This site asks a binder to cover exposed aromatic rings while also satisfying the serines, threonines, asparagines and open backbone of the loops around them. The target is a TF-B3 domain-containing protein from Trapa, possibly just one domain of it, and the binder is a helical minibinder of 91 residues. Every structure and outcome here reflects a computed view of the interface, not a laboratory measurement.

Target sequence: MFFAGPRLAASDCSDGRWKLQKNLFSTDVGNNWGHLQLPKADVEAHILTVMDVEMVIALGTPGRASCLRVHLVDEDEGKVYENMKLTHYTTSDGYVLNGAWNKICKDRCLMVKDRVGLYWDPVDKALHFSVHQRALPPAAARD

Starting binder: QSLEELREAFLILIKLIFKDDPEELEFYKKVKSETEASKSLDELMALIKKSYKNERISSMVGFAIENPEEAKNEEIKELGKTMAKVWLENQ

Structure prediction before any mutation:
Amino acid sequence: MFFAGPRLAASDCSDGRWKLQKNLFSTDVGNNWGHLQLPKADVEAHILTVMDVEMVIALGTPGRASCLRVHLVDEDEGKVYENMKLTHYTTSDGYVLNGAWNKICKDRCLMVKDRVGLYWDPVDKALHFSVHQRALPPAAARD
Amino acid sequence: QSLEELREAFLILIKLIFKDDPEELEFYKKVKSETEASKSLDELMALIKKSYKNERISSMVGFAIENPEEAKNEEIKELGKTMAKVWLENQ
Repeated sequence: MFFAGPRLAASDCSDGRWKLQKNLFSTDVGNNWGHLQLPKADVEAHILTVMDVEMVIALGTPGRASCLRVHLVDEDEGKVYENMKLTHYTTSDGYVLNGAWNKICKDRCLMVKDRVGLYWDPVDKALHFSVHQRALPPAAARD
Repeated sequence: QSLEELREAFLILIKLIFKDDPEELEFYKKVKSETEASKSLDELMALIKKSYKNERISSMVGFAIENPEEAKNEEIKELGKTMAKVWLENQ
């Protein structure tokens, strides 16, 4: 039995859940930094608005860094990553997803210009993740 | 010495942010030129804050100042420690 690699489900982009979508930058993947930079407008409009109020308050607490420990569900692989953080840098007003982000990059062979989607599910209180488009097939990625 | 340390660190940071993004090239050139021309620490810090309107800068400066120990590369970690030290001592 052989597996030709994961096929990106085209319907993931069309079902309306994936309100935060991003083409990955070099600083998101190959990496010395260990985080995914998140578009602020999308976080504020589409993630914070559906989170529990207590979680939003925790992210907005004044100080150096405010973070919320979250699970991330990789919907393509059916995997859960329990050691993630959604972090708000309150001094510069920036958002990142960090914690075990580098593990996701390695597990999914993420590359610059891959397109990923995220949404917050208020029922399971987790971020959901999918790879919507590949810049290169995973079998072509250098090890 | 603080001015030169922060200037060098910020120049490295914006180069890392924008090296793969031709759509931001004019913005990068403007910020780079202004950073190189800064003449005081106050002027440089004000320029960096003004640059937060670019979300990649705000996220990466936030990372460098607030979580420098999370970088895996030791040179990047030291970049962040330098930025954090100068920034926090001169707010």

Most starting contacts come from the binder's fourth helix. Its Met60 and Phe63 lie against target Trp33 and His35, while its Ser58 and Glu66 hydrogen-bond to target Ser92 and Thr91, respectively. Each design makes substitutions in the binder, working from the best design so far.

With methionine in place of Glu66, binding is expected to decrease relative to the starting design. The glutamate hydrogen-bonds to the backbone of target Ala65 and Thr91 and to the Thr91 side chain, and also rests against Arg64 and Tyr89. Methionine keeps only the contact with target Tyr89. It has similar reach but no carboxylate, so the missing hydrogen bonds are the likely cost.

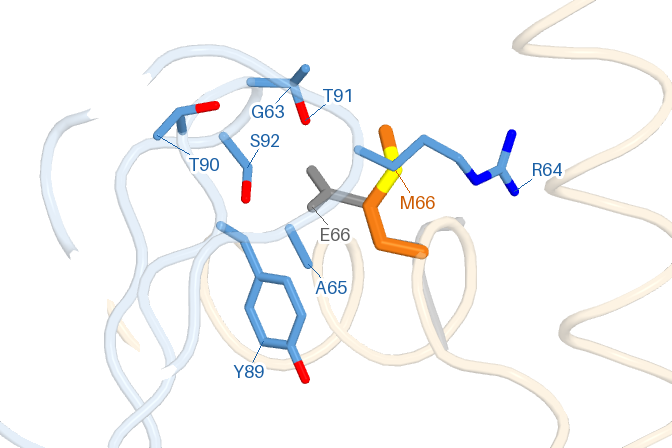
Methionine in place of Glu66 near target Ala65, Tyr89 and Thr91, with the old side chain gray, the new one orange and target residues blue. Only one of the repeated predictions is pictured each time, with dashes for its possible hydrogen bonds; the text follows the consensus of the predictions, so the two can differ.

Lysine in place of Phe63, together with phenylalanine in place of Glu66, is predicted to be detrimental to binding. Phe63 sits among target Trp33, His35 and Tyr89, whereas lysine finds no lasting partner. The binder docks differently, with Phe66 against another patch that includes target Leu48, Val56 and Tyr95. Removing aromatic packing and hydrogen bonds at once probably undermines the original placement.

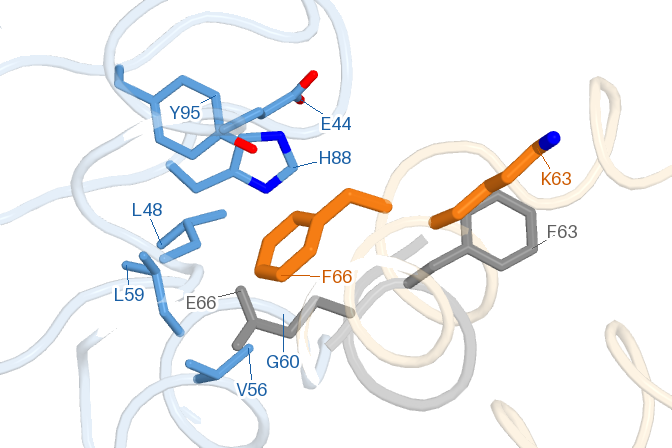
Lysine in place of Phe63 and phenylalanine in place of Glu66, overlaid near target Leu48, Val56 and Tyr95.

Against the best design so far, the design with glutamate in place of Asp20 roughly ties on predicted affinity. This loop aspartate only grazes target Ser26, and the longer glutamate settles against it. Binder Asp21 gains a hydrogen bond to the same serine, and binder Glu23 a salt bridge to target Lys113. Such polar contacts may do little more than replace bonds to water. The substitution is not kept.

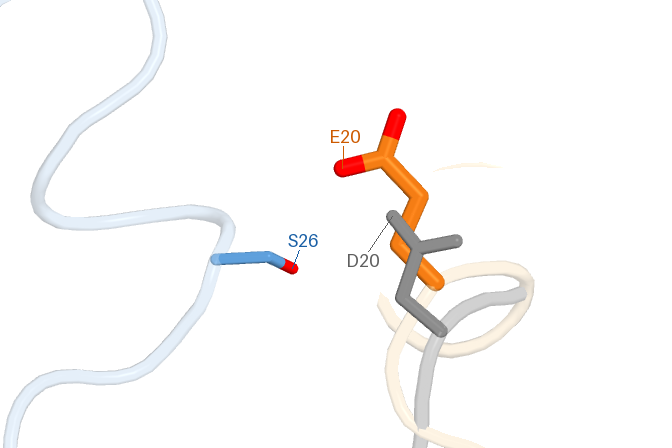
Glutamate in place of Asp20, overlaid beside target Ser26.

Valine in place of both Leu16 and Ile17 is modelled as about neutral for binding. In the first helix, Val16 rests on target Trp33, which leucine only brushes, while position 17 stays at the fringe near target Thr27. This edge seems to tolerate smaller hydrophobic side chains, and the starting design remains the reference.

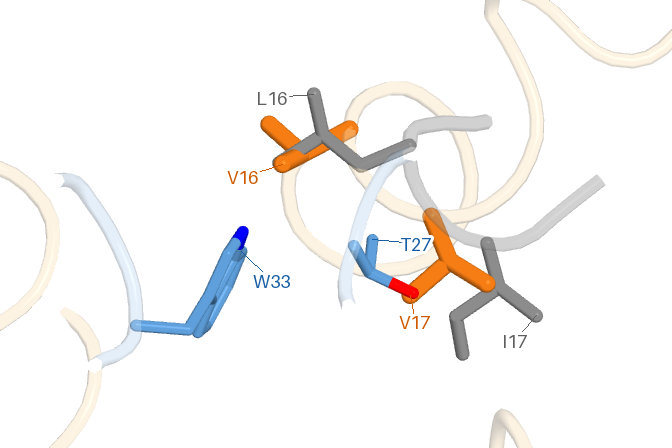
Valine in place of Leu16 and Ile17, near target Thr27 and Trp33.

The design with leucine in place of Glu70 is predicted to bind less strongly than the best design so far. At the end of the fourth helix, the glutamate forms a salt bridge with target Lys85 and a hydrogen bond with target Asn98. Leucine can form neither and finds no steady packing in exchange, which plausibly explains the decline.

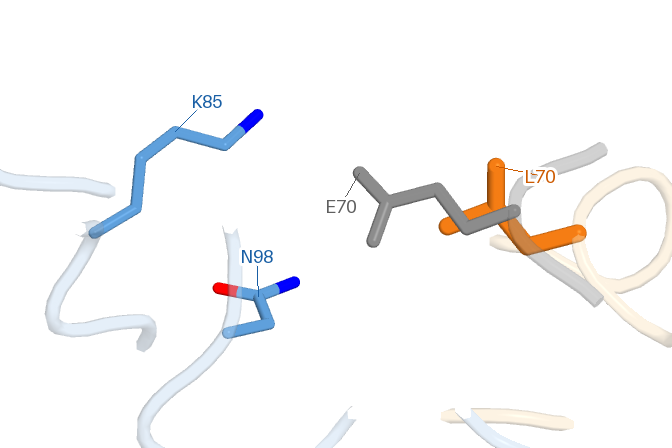
Leucine in place of Glu70, near target Lys85 and Asn98.

With phenylalanine in place of Ser59 and asparagine in place of Leu88, the modelled complex is weaker. The serine touches target Gln37, and the ring extends this to Ser92 and Val96. However, binder Tyr52 leaves target Ser92, and binder Glu55 leaves target Pro39 and Lys40, suggesting that the bulk displaces its neighbours. Position 88, in the fifth helix, has no steady target contact either way, but its substitution could also contribute.

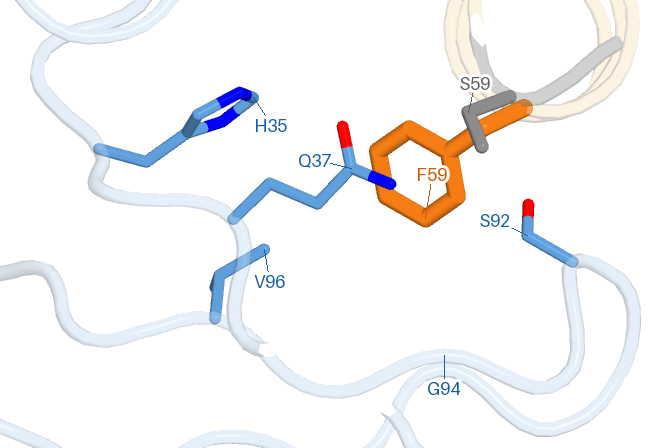
Phenylalanine in place of Ser59, overlaid near target Gln37, Ser92 and Val96.

With glutamate in place of Asp21, asparagine in place of Glu66 and glutamine in place of Asn73, binding is expected to fall. Asn66 hydrogen-bonds to target Arg64 but gives up the glutamate's bonds to Ala65 and Thr91. In the binder's loops, position 21 stays marginal and position 73 still touches target Asn32. Other losses include the salt bridge from binder Glu70. The shorter, neutral residue at 66 is a reasonable suspect, though it is not tested alone.

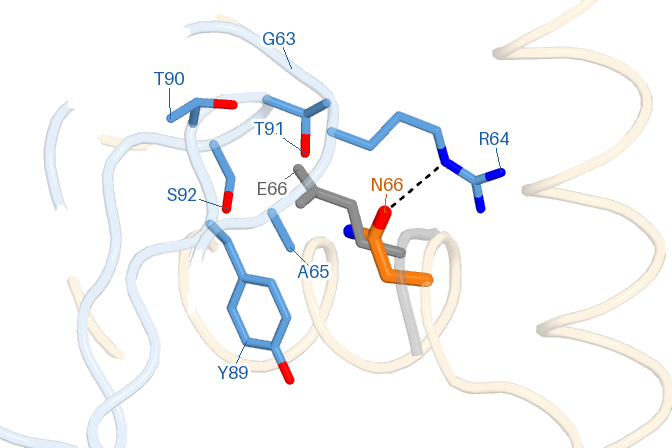
Asparagine in place of Glu66, near target Arg64, Ala65, Tyr89 and Thr91.

Leucine in place of Tyr52, paired with glutamine in place of Ser58, is predicted to benefit binding. Leu52, in the third helix, keeps the contact with target Ser92. Gln58 retains the backbone hydrogen bond to that serine and reaches on to target Asp93 and Gly94. Binder Ile65 also meets target Thr91, although contacts with target Lys40 and Arg64 are lost. Broader coverage of the loop may explain the gain, and both substitutions are carried forward.

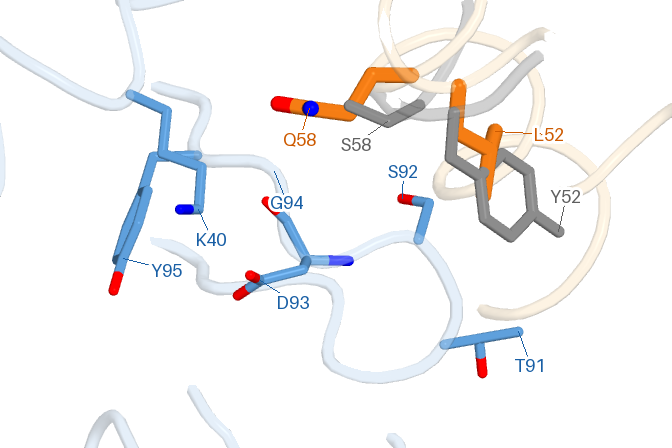
Leucine in place of Tyr52 and glutamine in place of Ser58, near target Ser92, Asp93 and Gly94.

Against this new best, the design with lysine in place of Gly62 and valine in place of Ala71 loses heavily on predicted affinity. Gly62 lies just within reach of target Tyr89 and Ser92, and loop residue Ala71 skims target Asn32. The altered binder cannot be placed reliably, so there are no new contacts to read. One possibility is that lysine has no room where the helix passes close to the target.

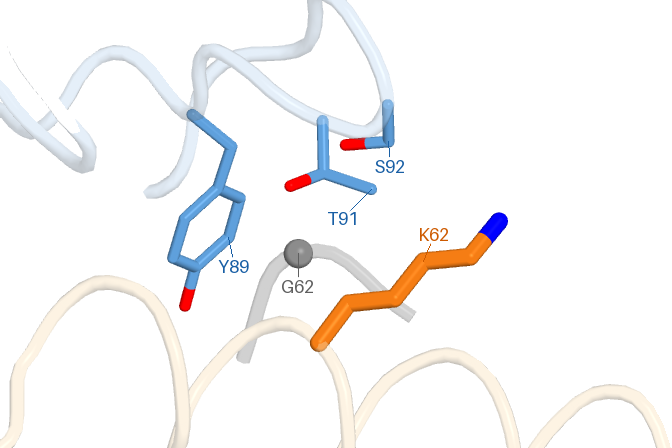
Lysine in place of Gly62, near target Tyr89, Thr91 and Ser92.

Applied to the best design so far, glycine in place of Pro68 is computed to favor binding. Neither residue makes lasting contact with the target, so direct contacts do not explain the result. Proline restricts the backbone and lacks an amide hydrogen, and removing it may let the end of the fourth helix settle more comfortably. Gly68 is carried forward.

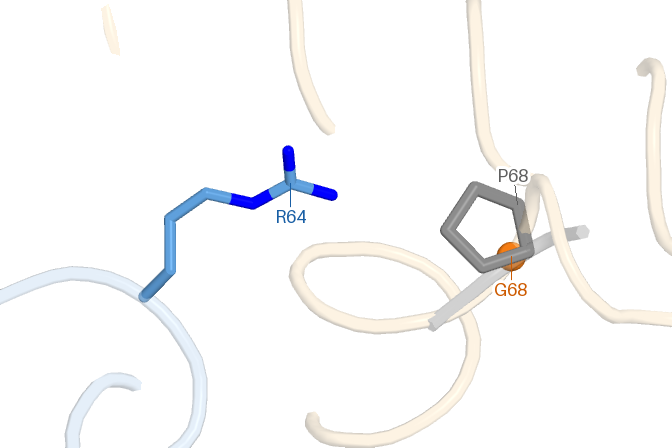
Glycine in place of Pro68, shown with target Arg64.

The design with phenylalanine in place of Leu13, isoleucine in place of Glu55 and histidine in place of Phe63 is predicted to bind far less strongly. Beforehand, Leu13 and Phe63 both lean on target Trp33, and Glu55 touches target Pro39. Afterwards, no dependable arrangement of the complex emerges. Added bulk and a more polar ring around the tryptophan could be responsible, but the three effects cannot be separated.

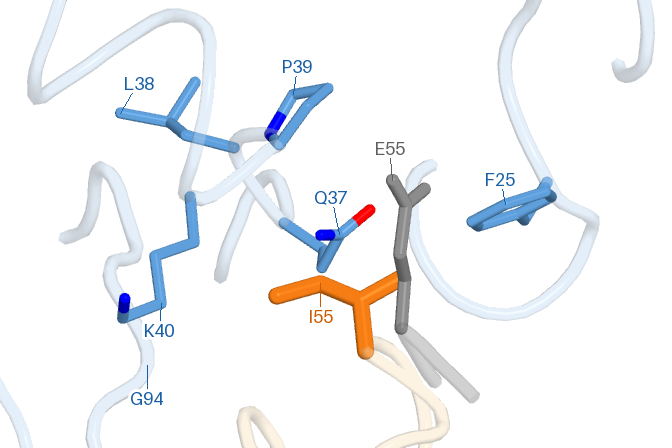
Isoleucine in place of Glu55, overlaid near target Phe25, Pro39 and Lys40.

When serine is introduced in place of Gly62, the modelled complex is much weaker. Serine turns glycine's faint contacts into packing on target Tyr89 and a hydrogen bond to target Ser92. Yet binder Gln58 loses its backbone bond to that serine and its contact with target Asp93, and binder Leu16 leaves target Trp33. Even a small side chain here seems to shift the helix, which also fits the earlier lysine result.

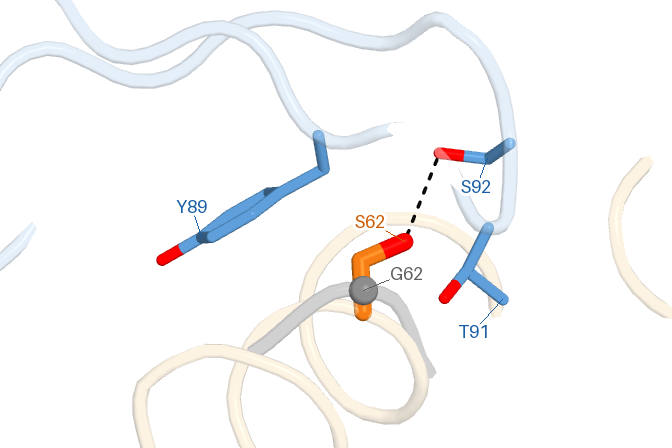
Serine in place of Gly62, near target Tyr89, Thr91 and Ser92.

With phenylalanine in place of Ile17 and glutamine in place of Glu66, binding is expected to drop sharply. Ile17 lightly touches target Ser26 and Thr27, and Glu66 by now bonds to the backbone of target Ala65, Thr90 and Thr91. Neither replacement holds a steady contact, and binder Met60 parts from target Thr27. An amide may be a poor stand-in for a carboxylate facing backbone NH groups, although the larger ring at 17 could also unseat the binder.

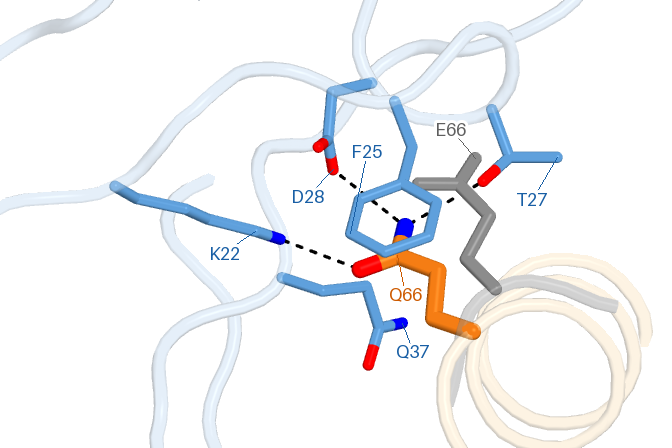
Glutamine in place of Glu66, overlaid and shown with target Phe25, Thr27 and Gln37.

Together, histidine in place of Leu52, valine in place of Met60 and glutamine in place of Asn73 are predicted to be beneficial for binding. His52 stays on target Ser92. Val60 keeps target Thr27 and Trp33 but releases His35, as does binder Phe63. Gln73 turns a glancing contact with target Asn32 into a hydrogen bond, and binder Gln58 gains bonds to the backbone of target Ser92 and Asp93. The smaller valine may let these polar groups align, but credit belongs to the set, and all three are carried forward.

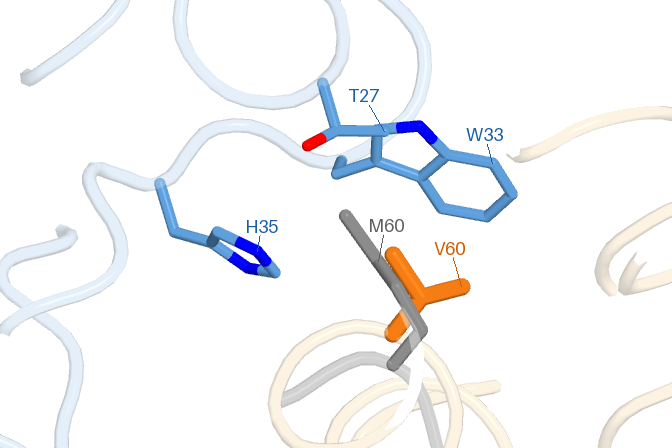
Valine in place of Met60, near target Thr27, Trp33 and His35.

Against that design, the one with glutamate in place of Ser59 and threonine in place of Asn67 loses by a wide margin on predicted affinity. Ser59 now hydrogen-bonds to target His35, and Asn67 to target Tyr89. With the substitutions, the binder's position becomes uncertain. A longer, charged side chain may not fit at 59, and threonine may fall short of the tyrosine.

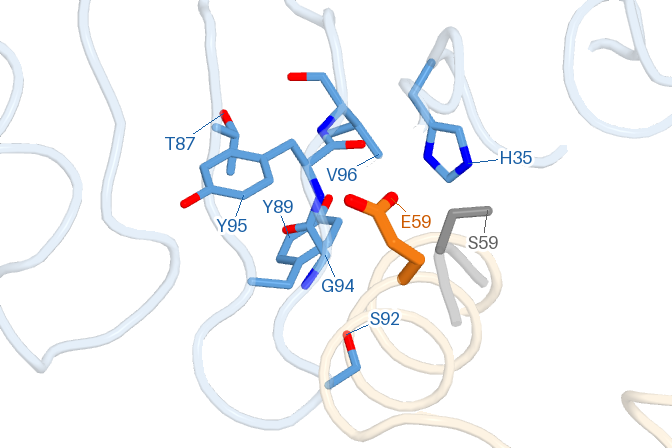
Glutamate in place of Ser59, overlaid near target His35, Tyr89 and Val96.

Valine in place of Ile17, combined with lysine in place of Phe63, is computed to strongly disfavor binding. Ile17 rests on target Thr27, and Phe63 spans target Trp33 and Tyr89, but the new design yields no trustworthy placement. Because valine at 17 is tolerated in an earlier design, suspicion falls mainly on trading the aromatic ring for a flexible, charged chain.

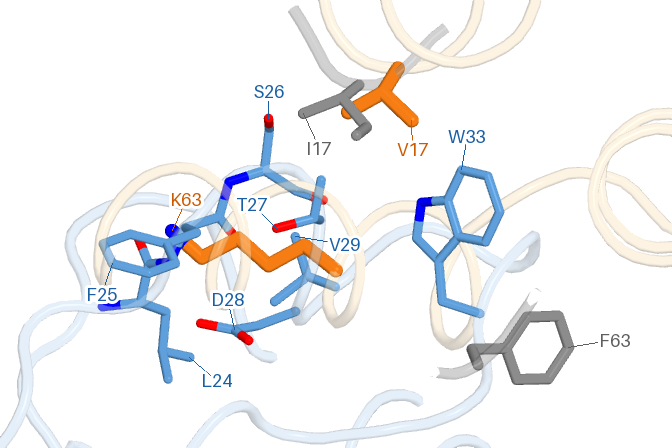
Valine in place of Ile17 and lysine in place of Phe63, overlaid near target Ser26, Thr27 and Trp33.

The design with threonine in place of Ile17, tyrosine in place of Asn67 and arginine in place of Glu69 is expected to bind much less strongly than the best design so far. Thr17 loosens the contact with target Thr27. Tyr67 lies against target Ala65, Thr87 and Tyr89 but lacks asparagine's hydrogen bond. Arg69 gives up the glutamate's salt bridge to target Arg64 and may repel it. The extra packing apparently cannot repay these losses.

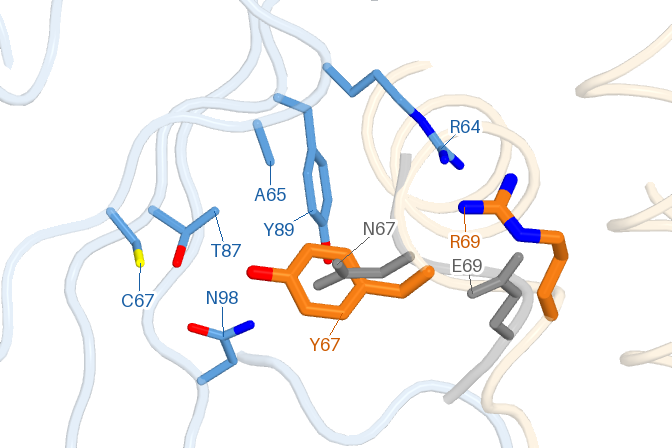
Tyrosine in place of Asn67 and arginine in place of Glu69, near target Arg64, Thr87 and Tyr89.

The best design overall has histidine in place of Tyr52, glutamine in place of Ser58, valine in place of Met60, glycine in place of Pro68 and glutamine in place of Asn73. It is predicted to bind far better than the starting design, with a confidently modelled interface.

Final binder: QSLEELREAFLILIKLIFKDDPEELEFYKKVKSETEASKSLDELMALIKKSHKNERIQSVVGFAIENGEEAKQEEIKELGKTMAKVWLENQ

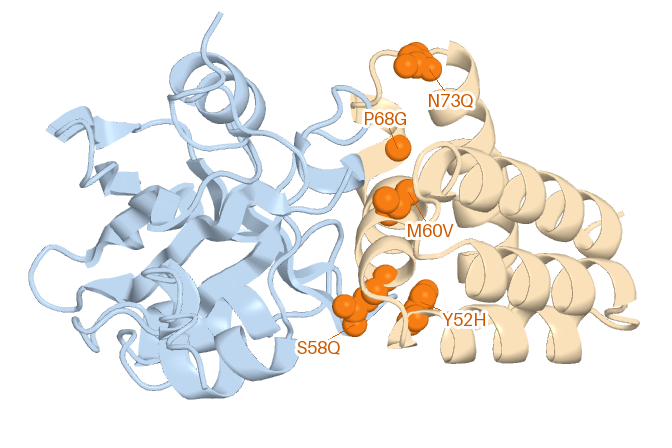
The whole final complex, with the target pale blue, the binder pale orange and side chains that differ from the start as orange spheres.

For this target, the predictions favor a closely seated fourth helix with a hydrophobic centre and well-matched polar flanks. The centre calls for phenylalanine at binder position 63, spanning target Trp33 and Tyr89, with aliphatic residues at 13, 16, 60 and 76 around the tryptophan. On the flanks, they favor glutamate at 66 facing the backbone of target Ala65, Thr90 and Thr91, and every design that replaces it fares worse. Glutamines at 58 and 73, reaching target Ser92 and Asn32, are favored as parts of combined substitutions. Grouped substitutions likewise suggest keeping small hydrogen-bonding residues at 59 and 67, and an acid at 69 opposite target Arg64.

Single substitutions support glycine at 62 and 68. They also support glutamate over leucine at 70 in the starting design, although that residue is absent from the final interface. The predictions argue against bulk at 59 or 62, lysine at 63, and any added contact that comes at the expense of established hydrogen bonds to the target's loops.